# Mutating a nanobody against a rhodanese-like protein

The target is a rhodanese-like domain-containing protein from Phaeodactylibacter, possibly just one domain of it.

Target sequence: MLPYRALSADLFLVELALTQDAVLLDVRTAKELSDAPPLEGAEHLDYLDDDFDVALDSMDVMRPYFIYDDGGRRALLAVQKMARAGFLQLAYLVGGQAALKREGLMD

Starting nanobody, numbered sequentially along its chain: QVQLVESGGGLVQAGGSLRLSCAASGITLSSYANAWYRQDPGKQRALVARIGTRGKTYYDDSVKGRFTISRDNAKNTVHLQMNSLKPEDTAVYYCNARDFSYGEDYWGQGTQVTVSS

In silico complex, binder last:
């Protein structure tokens, strides 16, 4: 069992705000970013980039990471890969940015 | 102040080799992912190779088996060994250091590689 949490839209935002030293990670493509801006404060790391694994190799596994995409599927795959790579504190946004919009939690 | 300075570019005949070097000051390269990018006229920079902080490497398919990225921690340098060069490899090559944890991103000024047929 991989150590990550699946968070609803409201819990994702609350826990992100309450977590010290957190990284908010947008795993969408560059095209998706041009079509819809990232959440404020997000770092971008495209899950579909061929060098994604080398990027993970260069990240601090001790920091908390909150991962999202447009609909939740790539975010789930990303957290599973990060958990296998030794990242210790992981959460992803169930339903992605679309869930935040449906629930009125983003512009 | 952070500086990345590329060297080793030049004119070479097809089939030849070049070794690009990037010397860093103001940062320790081993604390960053290090990369070489190329830029063709009128195009955006494209990733050629990257080496992570723990040594994992990535190569674009067009250069696999011909190019090798390496880092010399003692000299604080990163290198690109370019073998079996083709005219299509002609471009300006840039050194990059990126901190994927905190989003820092540093670039050199570039070095021209020209491969004649």
């Amino acid at each position: 069992m991989l150590p990550y949490r699946a968070l609803s839209a409201d819990l994702f935002l609350v826990e992100l705000a309450l977590t010290q030293d957190a990284v908010l990670l947008d795993v969408r493509t560059a095209k998706e970013l041009s079509d819809a801006p990232p959440l404020e404060g997000a770092e971008h790391l495209d899950y579909l980039d061929d060098d994604f694994d080398v990027a993970l190799d260069s990240m601090d596994v001790m920091r908390p990471y909150f991962i999202y995409d447009d609909g939740g599927r790539r975010a789930l795959l990303a957290v599973q890969k990060m958990a296998r790579a030794g990242f210790l504190q992981l959460a992803y946004l169930v339903g992605g940015q679309a869930a935040l919009k449906r629930e009125g939690l983003m512009d | 102040q952070v500086q990345l300075v590329e060297s080793g570019g030049g004119l070479v005949q097809a089939g030849g080799s070049l070794r690009l070097s990037c010397a860093a000051s103001g940062i320790t390269l081993s604390s960053y992912a290090n990369a070489w990018y190329r830029q063709d006229p009128g195009k955006q920079r494209a990733l050629v190779a990257r080496i992570g902080t723990r040594g994992k490497t990535y190569y674009d398919d067009s250069v696999k088996g011909r190019f090798t990225i390496s880092r010399d921690n003692a000299k604080n340098t990163v290198h690109l060994q370019m073998n079996s060069l083709k005219p299509e490899d002609t471009a300006v090559y840039y050194c990059n250091a990126r901190d994927f944890s905190y989003g820092e991103d540093y670039w050199g000024q570039g070095t021209q590689v020209t491969v004649s047929s």

The target's site comprises a helical stretch from Asp53 to Ser58, strand residues Val23, Glu43, His44, Leu45 and Tyr65, and loop residues Asp50, Asp51, Met59, Asp60 and Arg63. All structures and binding changes here are computed predictions, unconfirmed by measurement.

Mutations are always in the binder, and the starting design is the first running best.

## 1. G52S and S101Y

Gly52 in CDR2 grazes the target's Val54, Asp57 and Ser58, while Ser101 in CDR3 hydrogen-bonds with the target's Asp60 and Arg63. How do G52S and S101Y alter recognition?

Prediction: Recognition worsens greatly, and no reliable pose emerges. Both mutations add bulk and may crowd the interface, but their effects cannot be separated.

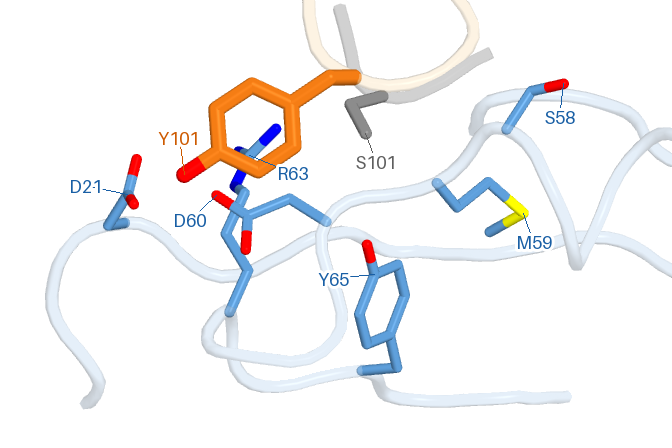
S101Y laid onto the earlier pose near Asp60, Arg63 and Tyr65, with the old side chain gray, the new one orange and target residues blue. These views use one predicted model apiece and draw its polar contacts as dashes; the text counts only contacts that most of the models share.

## 2. K56F

Lys56 in CDR2 rests against the target's Asp53, Val54 and Asp57, its backbone hydrogen-bonding to Asp57. Is K56F affinity-enhancing, affinity-reducing or affinity-neutral?

Prediction: Strongly affinity-reducing. The binder's placement becomes uncertain. A rigid aromatic ring may fit this helix surface less well than an aliphatic chain.

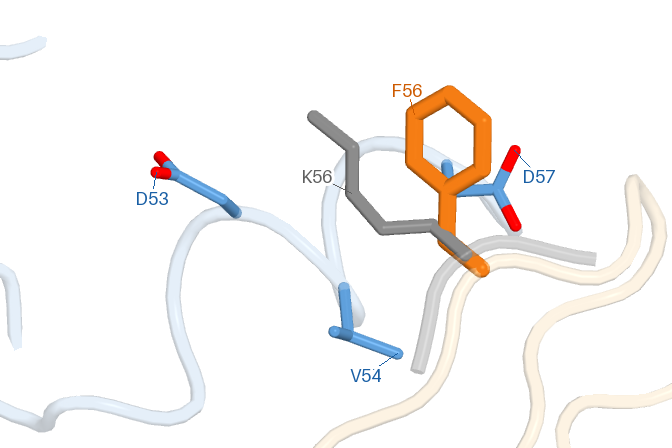
K56F with the target's Asp53, Val54 and Asp57.

## 3. F100S

Phe100 in CDR3 lies against the target's Leu45, Ala55 and Met59. Is my colleague right that F100S binds more poorly than the running best?

Prediction: Yes, far more poorly, with no dependable docking. Small, polar serine probably leaves this hydrophobic patch uncovered.

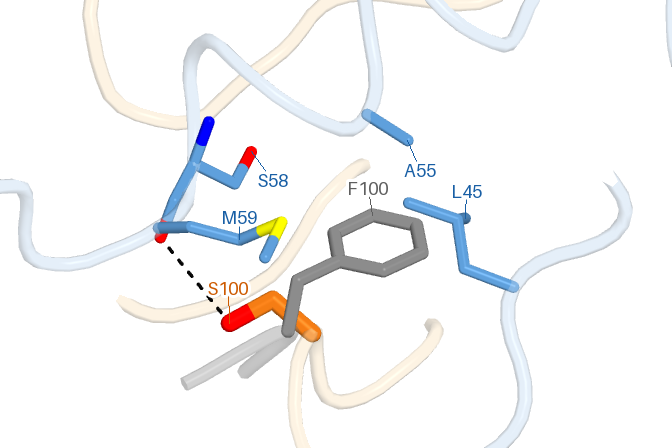
F100S with the target's Leu45, Ala55 and Met59.

## 4. R50I

Arg50 in CDR2 forms a salt bridge with the target's Asp51 and leans on its Val54. If built, would R50I beat the running best?

Prediction: Probably not; it falls far short and finds no convincing pose. Isoleucine cannot pair with a carboxylate, so the missing salt bridge is a likely cause.

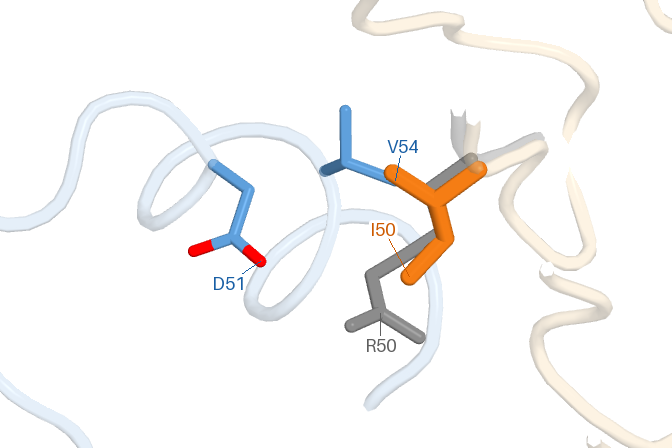
R50I with the target's Asp51 and Val54.

## 5. R54F and G55N

In CDR2, Arg54 forms a salt bridge with the target's Asp57 and hydrogen-bonds to the target backbone at Leu56 and Asp57. Gly55 bonds to that Asp57 through its own backbone. How do R54F and G55N affect recognition?

Prediction: Recognition worsens sharply, leaving the pose unresolved. Phenylalanine lacks arginine's hydrogen-bond donors, and replacing glycine may strain the turn; either could be responsible.

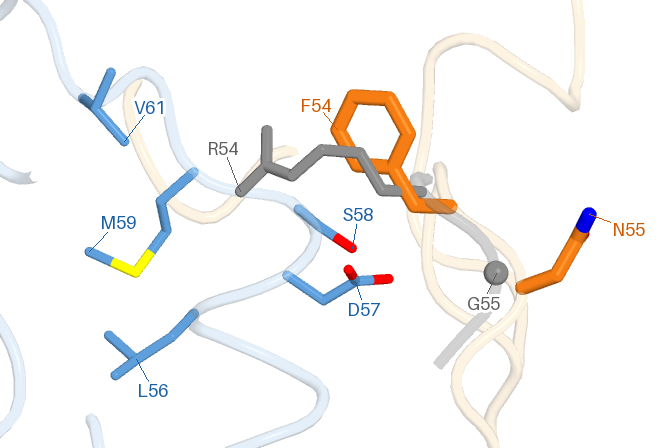
R54F and G55N with the target's Leu56, Asp57 and Ser58.

## 6. G55R and K56R

The backbones of Gly55 and Lys56 both bond to the target's Asp57, and Lys56 also contacts the target's Asp53 and Val54. How would you categorise the effect of G55R with K56R on affinity?

Prediction: Affinity-reducing, without a trustworthy pose. Extra positive charge might seem to suit these aspartates, but the added bulk or lost glycine flexibility may outweigh it.

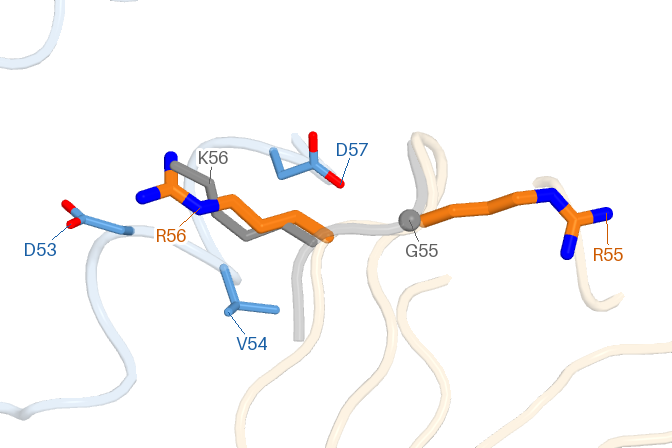
G55R and K56R with the target's Asp53, Val54 and Asp57.

## 7. R54D

Arg54 pairs with the target's Asp57 and bonds to the nearby target backbone. My colleague expects R54D to bind more poorly than the running best. Do you agree?

Prediction: Yes, by a wide margin, and the complex cannot be placed reliably. Aspartate gives up arginine's donors and probably repels the target's Asp57.

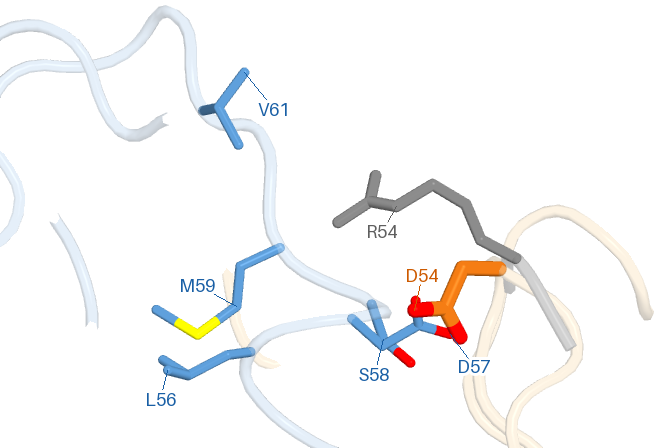
R54D laid onto the earlier pose near the target's Leu56, Asp57 and Ser58.

## 8. R54Y

The same arginine reaches the target's Leu56 and Asp57. Would an R54Y variant outdo the running best?

Prediction: Probably not; it trails far behind, with no settled pose. Tyrosine's hydroxyl is apparently no substitute for a flexible, charged side chain with several donors.

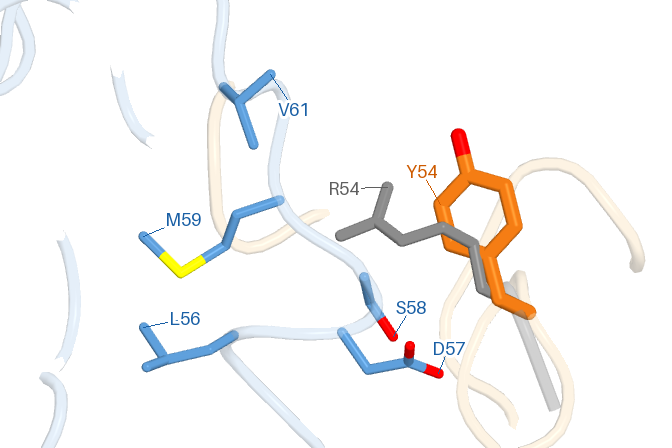
R54Y with the target's Leu56, Asp57 and Ser58.

## 9. G52T

Gly52 makes only glancing contact with the target's Val54, Asp57 and Ser58. What does G52T do to recognition?

Prediction: Recognition worsens greatly, and the docking is uncertain. Glycine may matter here by taking up no room, letting CDR2 lie close to the helix.

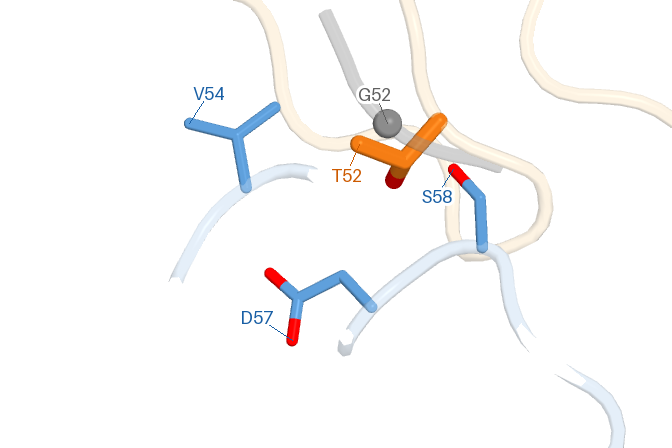
G52T with the target's Val54, Asp57 and Ser58.

## 10. S31I and F100W

Ser31 in CDR1 has no lasting target contact, while Phe100 covers the target's Leu45, Ala55 and Met59. Does S31I with F100W enhance affinity, reduce it or leave it unchanged?

Prediction: Strongly affinity-enhancing; both mutations enter the running best. Trp100 keeps the hydrophobic contacts and adds a hydrogen bond to the target's His44 backbone. The binder's Tyr102 gains a bond to the target's Asp60, while its Lys56 loses the backbone bond to Asp57.

Tryptophan's larger ring and NH donor plausibly suit a greasy patch edged by exposed backbone. Ile31 still makes no steady contact, but neither mutation is tested alone, so the credit stays unassigned.

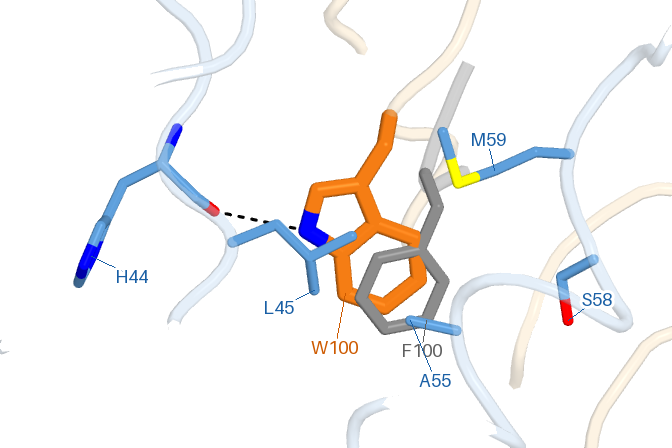
F100W with the target's His44, Leu45, Ala55 and Met59.

## 11. G55M and Y102N

Gly55 now only brushes the target's Asp57. Tyr102 in CDR3 hydrogen-bonds to the target's Asp60 and lies against that residue and Arg63. Is it true, as my colleague thinks, that G55M with Y102N weakens binding?

Prediction: Yes, considerably, and no credible pose remains. Asparagine lacks tyrosine's reach and broad face, and methionine may also disturb the CDR2 turn.

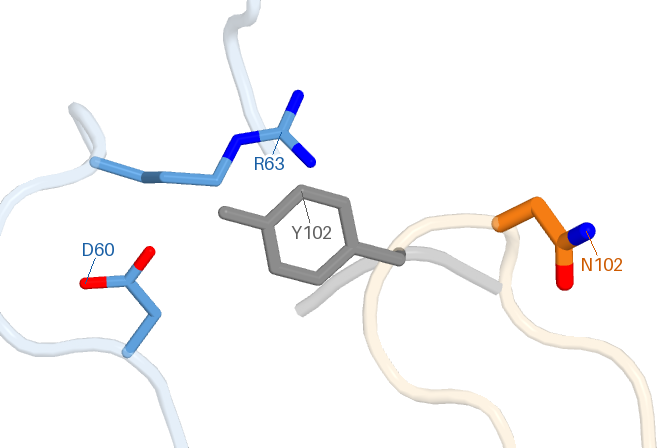
Y102N laid onto the earlier pose near the target's Asp60 and Arg63.

## 12. G55L and D99E

Gly55 skims the target's Asp57, and Asp99 in CDR3 skims the target's Ser58. Would G55L with D99E beat the running best?

Prediction: Probably not; it falls well short, with no secure placement. Such faint contacts do not explain the loss, though a change in loop shape might.

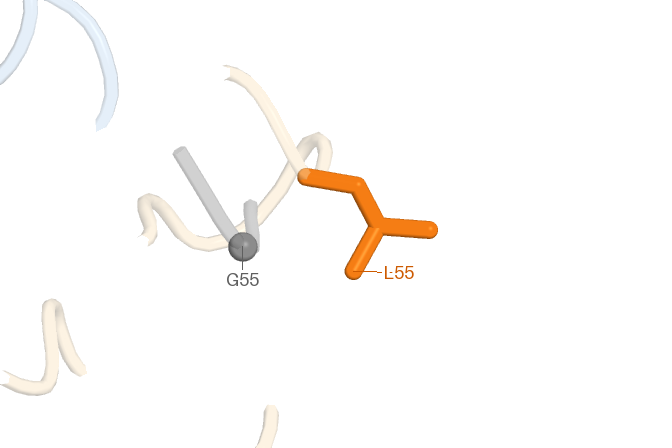
G55L, with no target residue close enough to be drawn.

## 13. G52V and S101Y

Gly52 lightly touches the target's Val54, Asp57 and Ser58. Ser101 now hydrogen-bonds with the target's Asp60, Arg63 and Tyr65. How do G52V and S101Y change recognition?

Prediction: Recognition deteriorates greatly, and the pose is indeterminate. Valine resembles the threonine of variant 9, so crowding at position 52 could suffice, leaving tyrosine's share unknown.

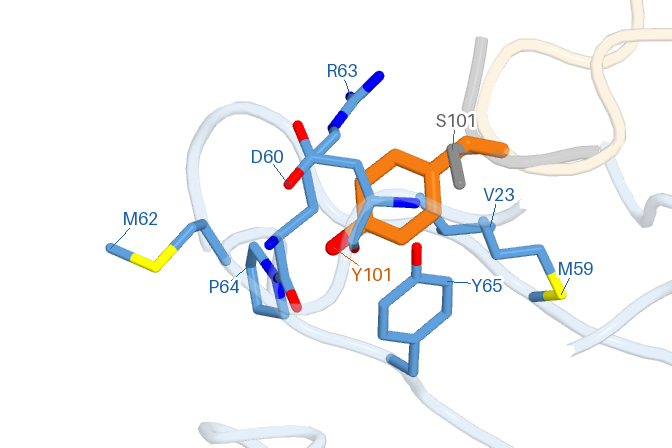
S101Y laid onto the earlier pose near the target's Val23, Asp60, Arg63 and Tyr65.

## 14. D99N and Y102G

Asp99 scarcely meets the target's Ser58, while Tyr102 engages the target's Asp60 and Arg63. Is D99N with Y102G affinity-enhancing, affinity-reducing or neutral?

Prediction: Affinity-reducing. Asn99 keeps the faint contact, but Gly102 loses Asp60 and only grazes Arg63. Removing the ring and its hydroxyl is the likelier cause.

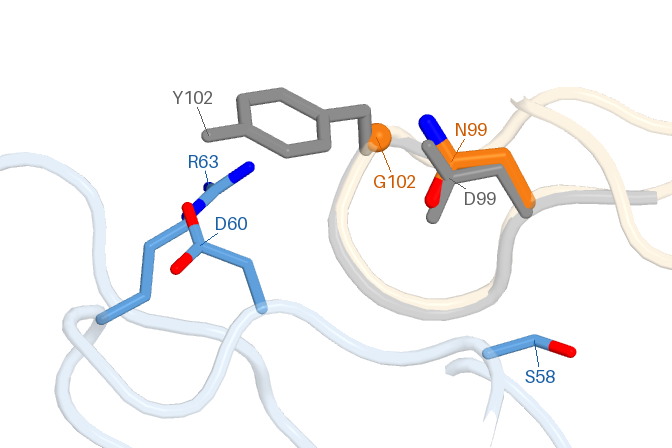
D99N and Y102G with the target's Ser58, Asp60 and Arg63.

## 15. S101K

Ser101 nestles against the target's Asp60, hydrogen-bonding to that residue's backbone and to the target's Arg63 and Tyr65. My colleague suspects S101K binds more poorly than the running best. What is your opinion?

Prediction: Your colleague is right, and the loss is large, with no reliable pose. Lysine is probably too long for this snug polar spot, and its charge may sit badly near the target's Arg63.

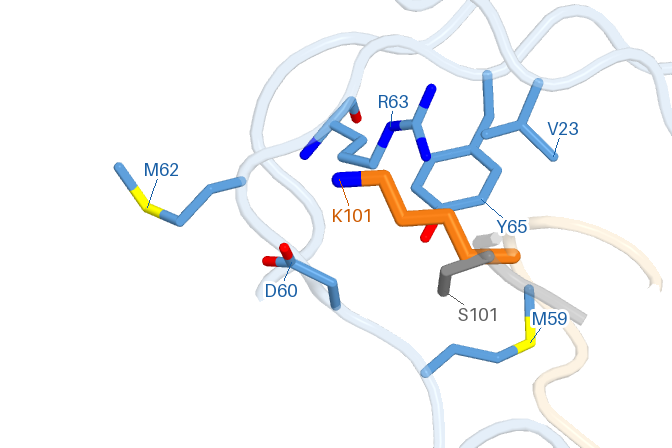
S101K laid onto the earlier pose near the target's Asp60, Arg63 and Tyr65.

## 16. D99N

Asp99 has only a slight contact with the target's Ser58. Would D99N alone beat the running best?

Prediction: Most likely, yes, and it is carried forward. Asn99 touches Ser58 just as lightly, so contacts do not explain the gain. Shedding a negative charge near an acidic site may help. This also points to Y102G as the costly mutation in variant 14.

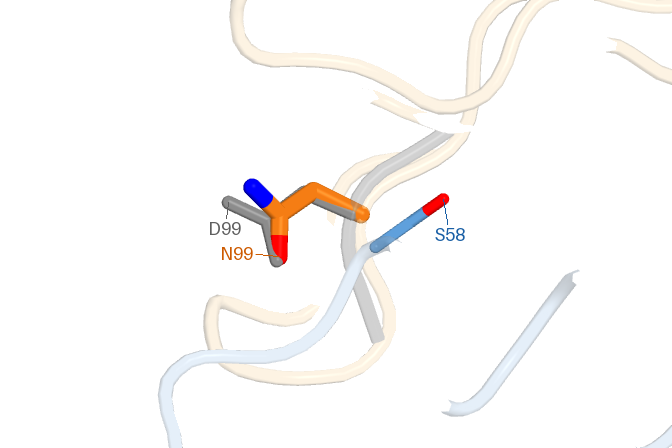
D99N with the target's Ser58.

## 17. K56F and W100Y

Lys56 contacts the target's Asp53, Val54 and Asp57. Trp100 covers the target's Leu45, Ala55 and Met59 and bonds to its His44 backbone. How do K56F and W100Y alter recognition?

Prediction: Recognition worsens greatly, with no clear binding mode. K56F is damaging alone in variant 2, so this says little about tyrosine at position 100.

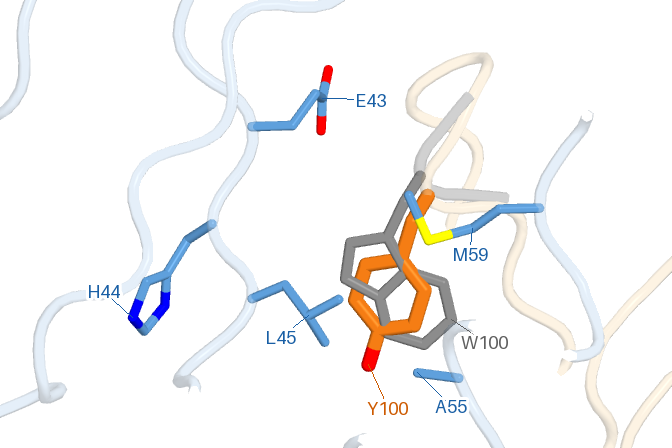
W100Y with the target's His44, Leu45, Ala55 and Met59.

## 18. T53S and K56L

Thr53 in CDR2 hydrogen-bonds with the target's Asp57 and Ser58 and rests on the latter. Lys56 lies along the target's Asp53, Val54 and Asp57. How would you categorise the effect of T53S with K56L on affinity?

Prediction: Affinity-enhancing; both are kept. Ser53 and Leu56 retain their predecessors' contacts, while the binder's Ala33 and Asn99 gain hydrogen bonds with the target's Ser58. Leucine may suit the target's Val54, and the smaller serine may let the loops settle closer, but neither mutation is isolated. Lysine's charge appears dispensable.

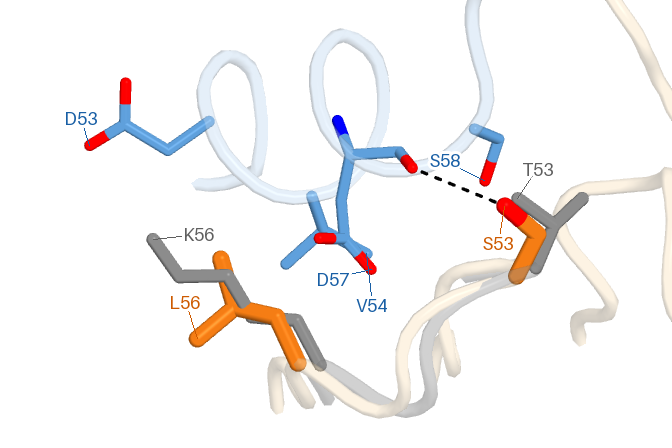
T53S and K56L with the target's Asp53, Val54, Asp57 and Ser58.

## What does this target want from a binder?

Variant 18 is the overall best, carrying S31I, T53S, K56L, D99N and F100W. It is predicted to bind far better than the starting design, and its interface is modelled with confidence.

Final sequence: QVQLVESGGGLVQAGGSLRLSCAASGITLSIYANAWYRQDPGKQRALVARIGSRGLTYYDDSVKGRFTISRDNAKNTVHLQMNSLKPEDTAVYYCNARNWSYGEDYWGQGTQVTVSS

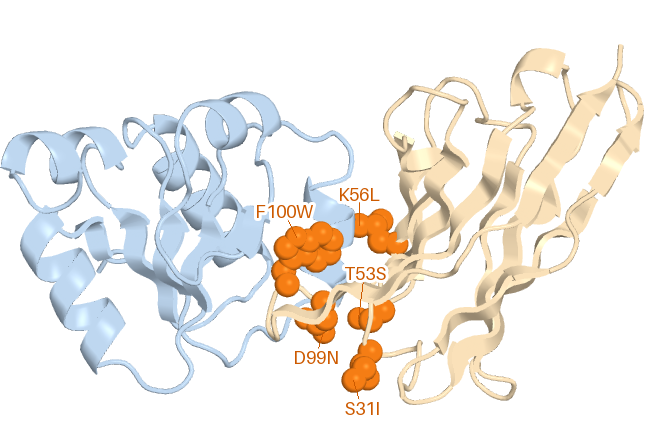
The final complex, with the target pale blue, the binder pale orange and side chains that differ from the start as orange spheres.

In CDR2, the predictions favor Arg50 paired with the target's Asp51, a small hydroxyl side chain at 53 and an aliphatic one at 56. They also favor Arg54 beside the target's Asp57, although that salt bridge is absent from the final model. Glycine is preferred at 52 and perhaps at 55, which is only ever mutated alongside another position.

In CDR3, they favor neutral asparagine at 99, a large aromatic residue such as tryptophan at 100 over the target's hydrophobic patch, and compact serine at 101. Tyrosine at 102 suits the target's Asp60 and Arg63. The binder's Leu47, Tyr58 and Arg98 also contact the target but go untested.

The predictions argue against bulk at 52 or 101, an aromatic ring at 54 or 56, negative charge at 54 or 99, and small side chains at 100 or 102.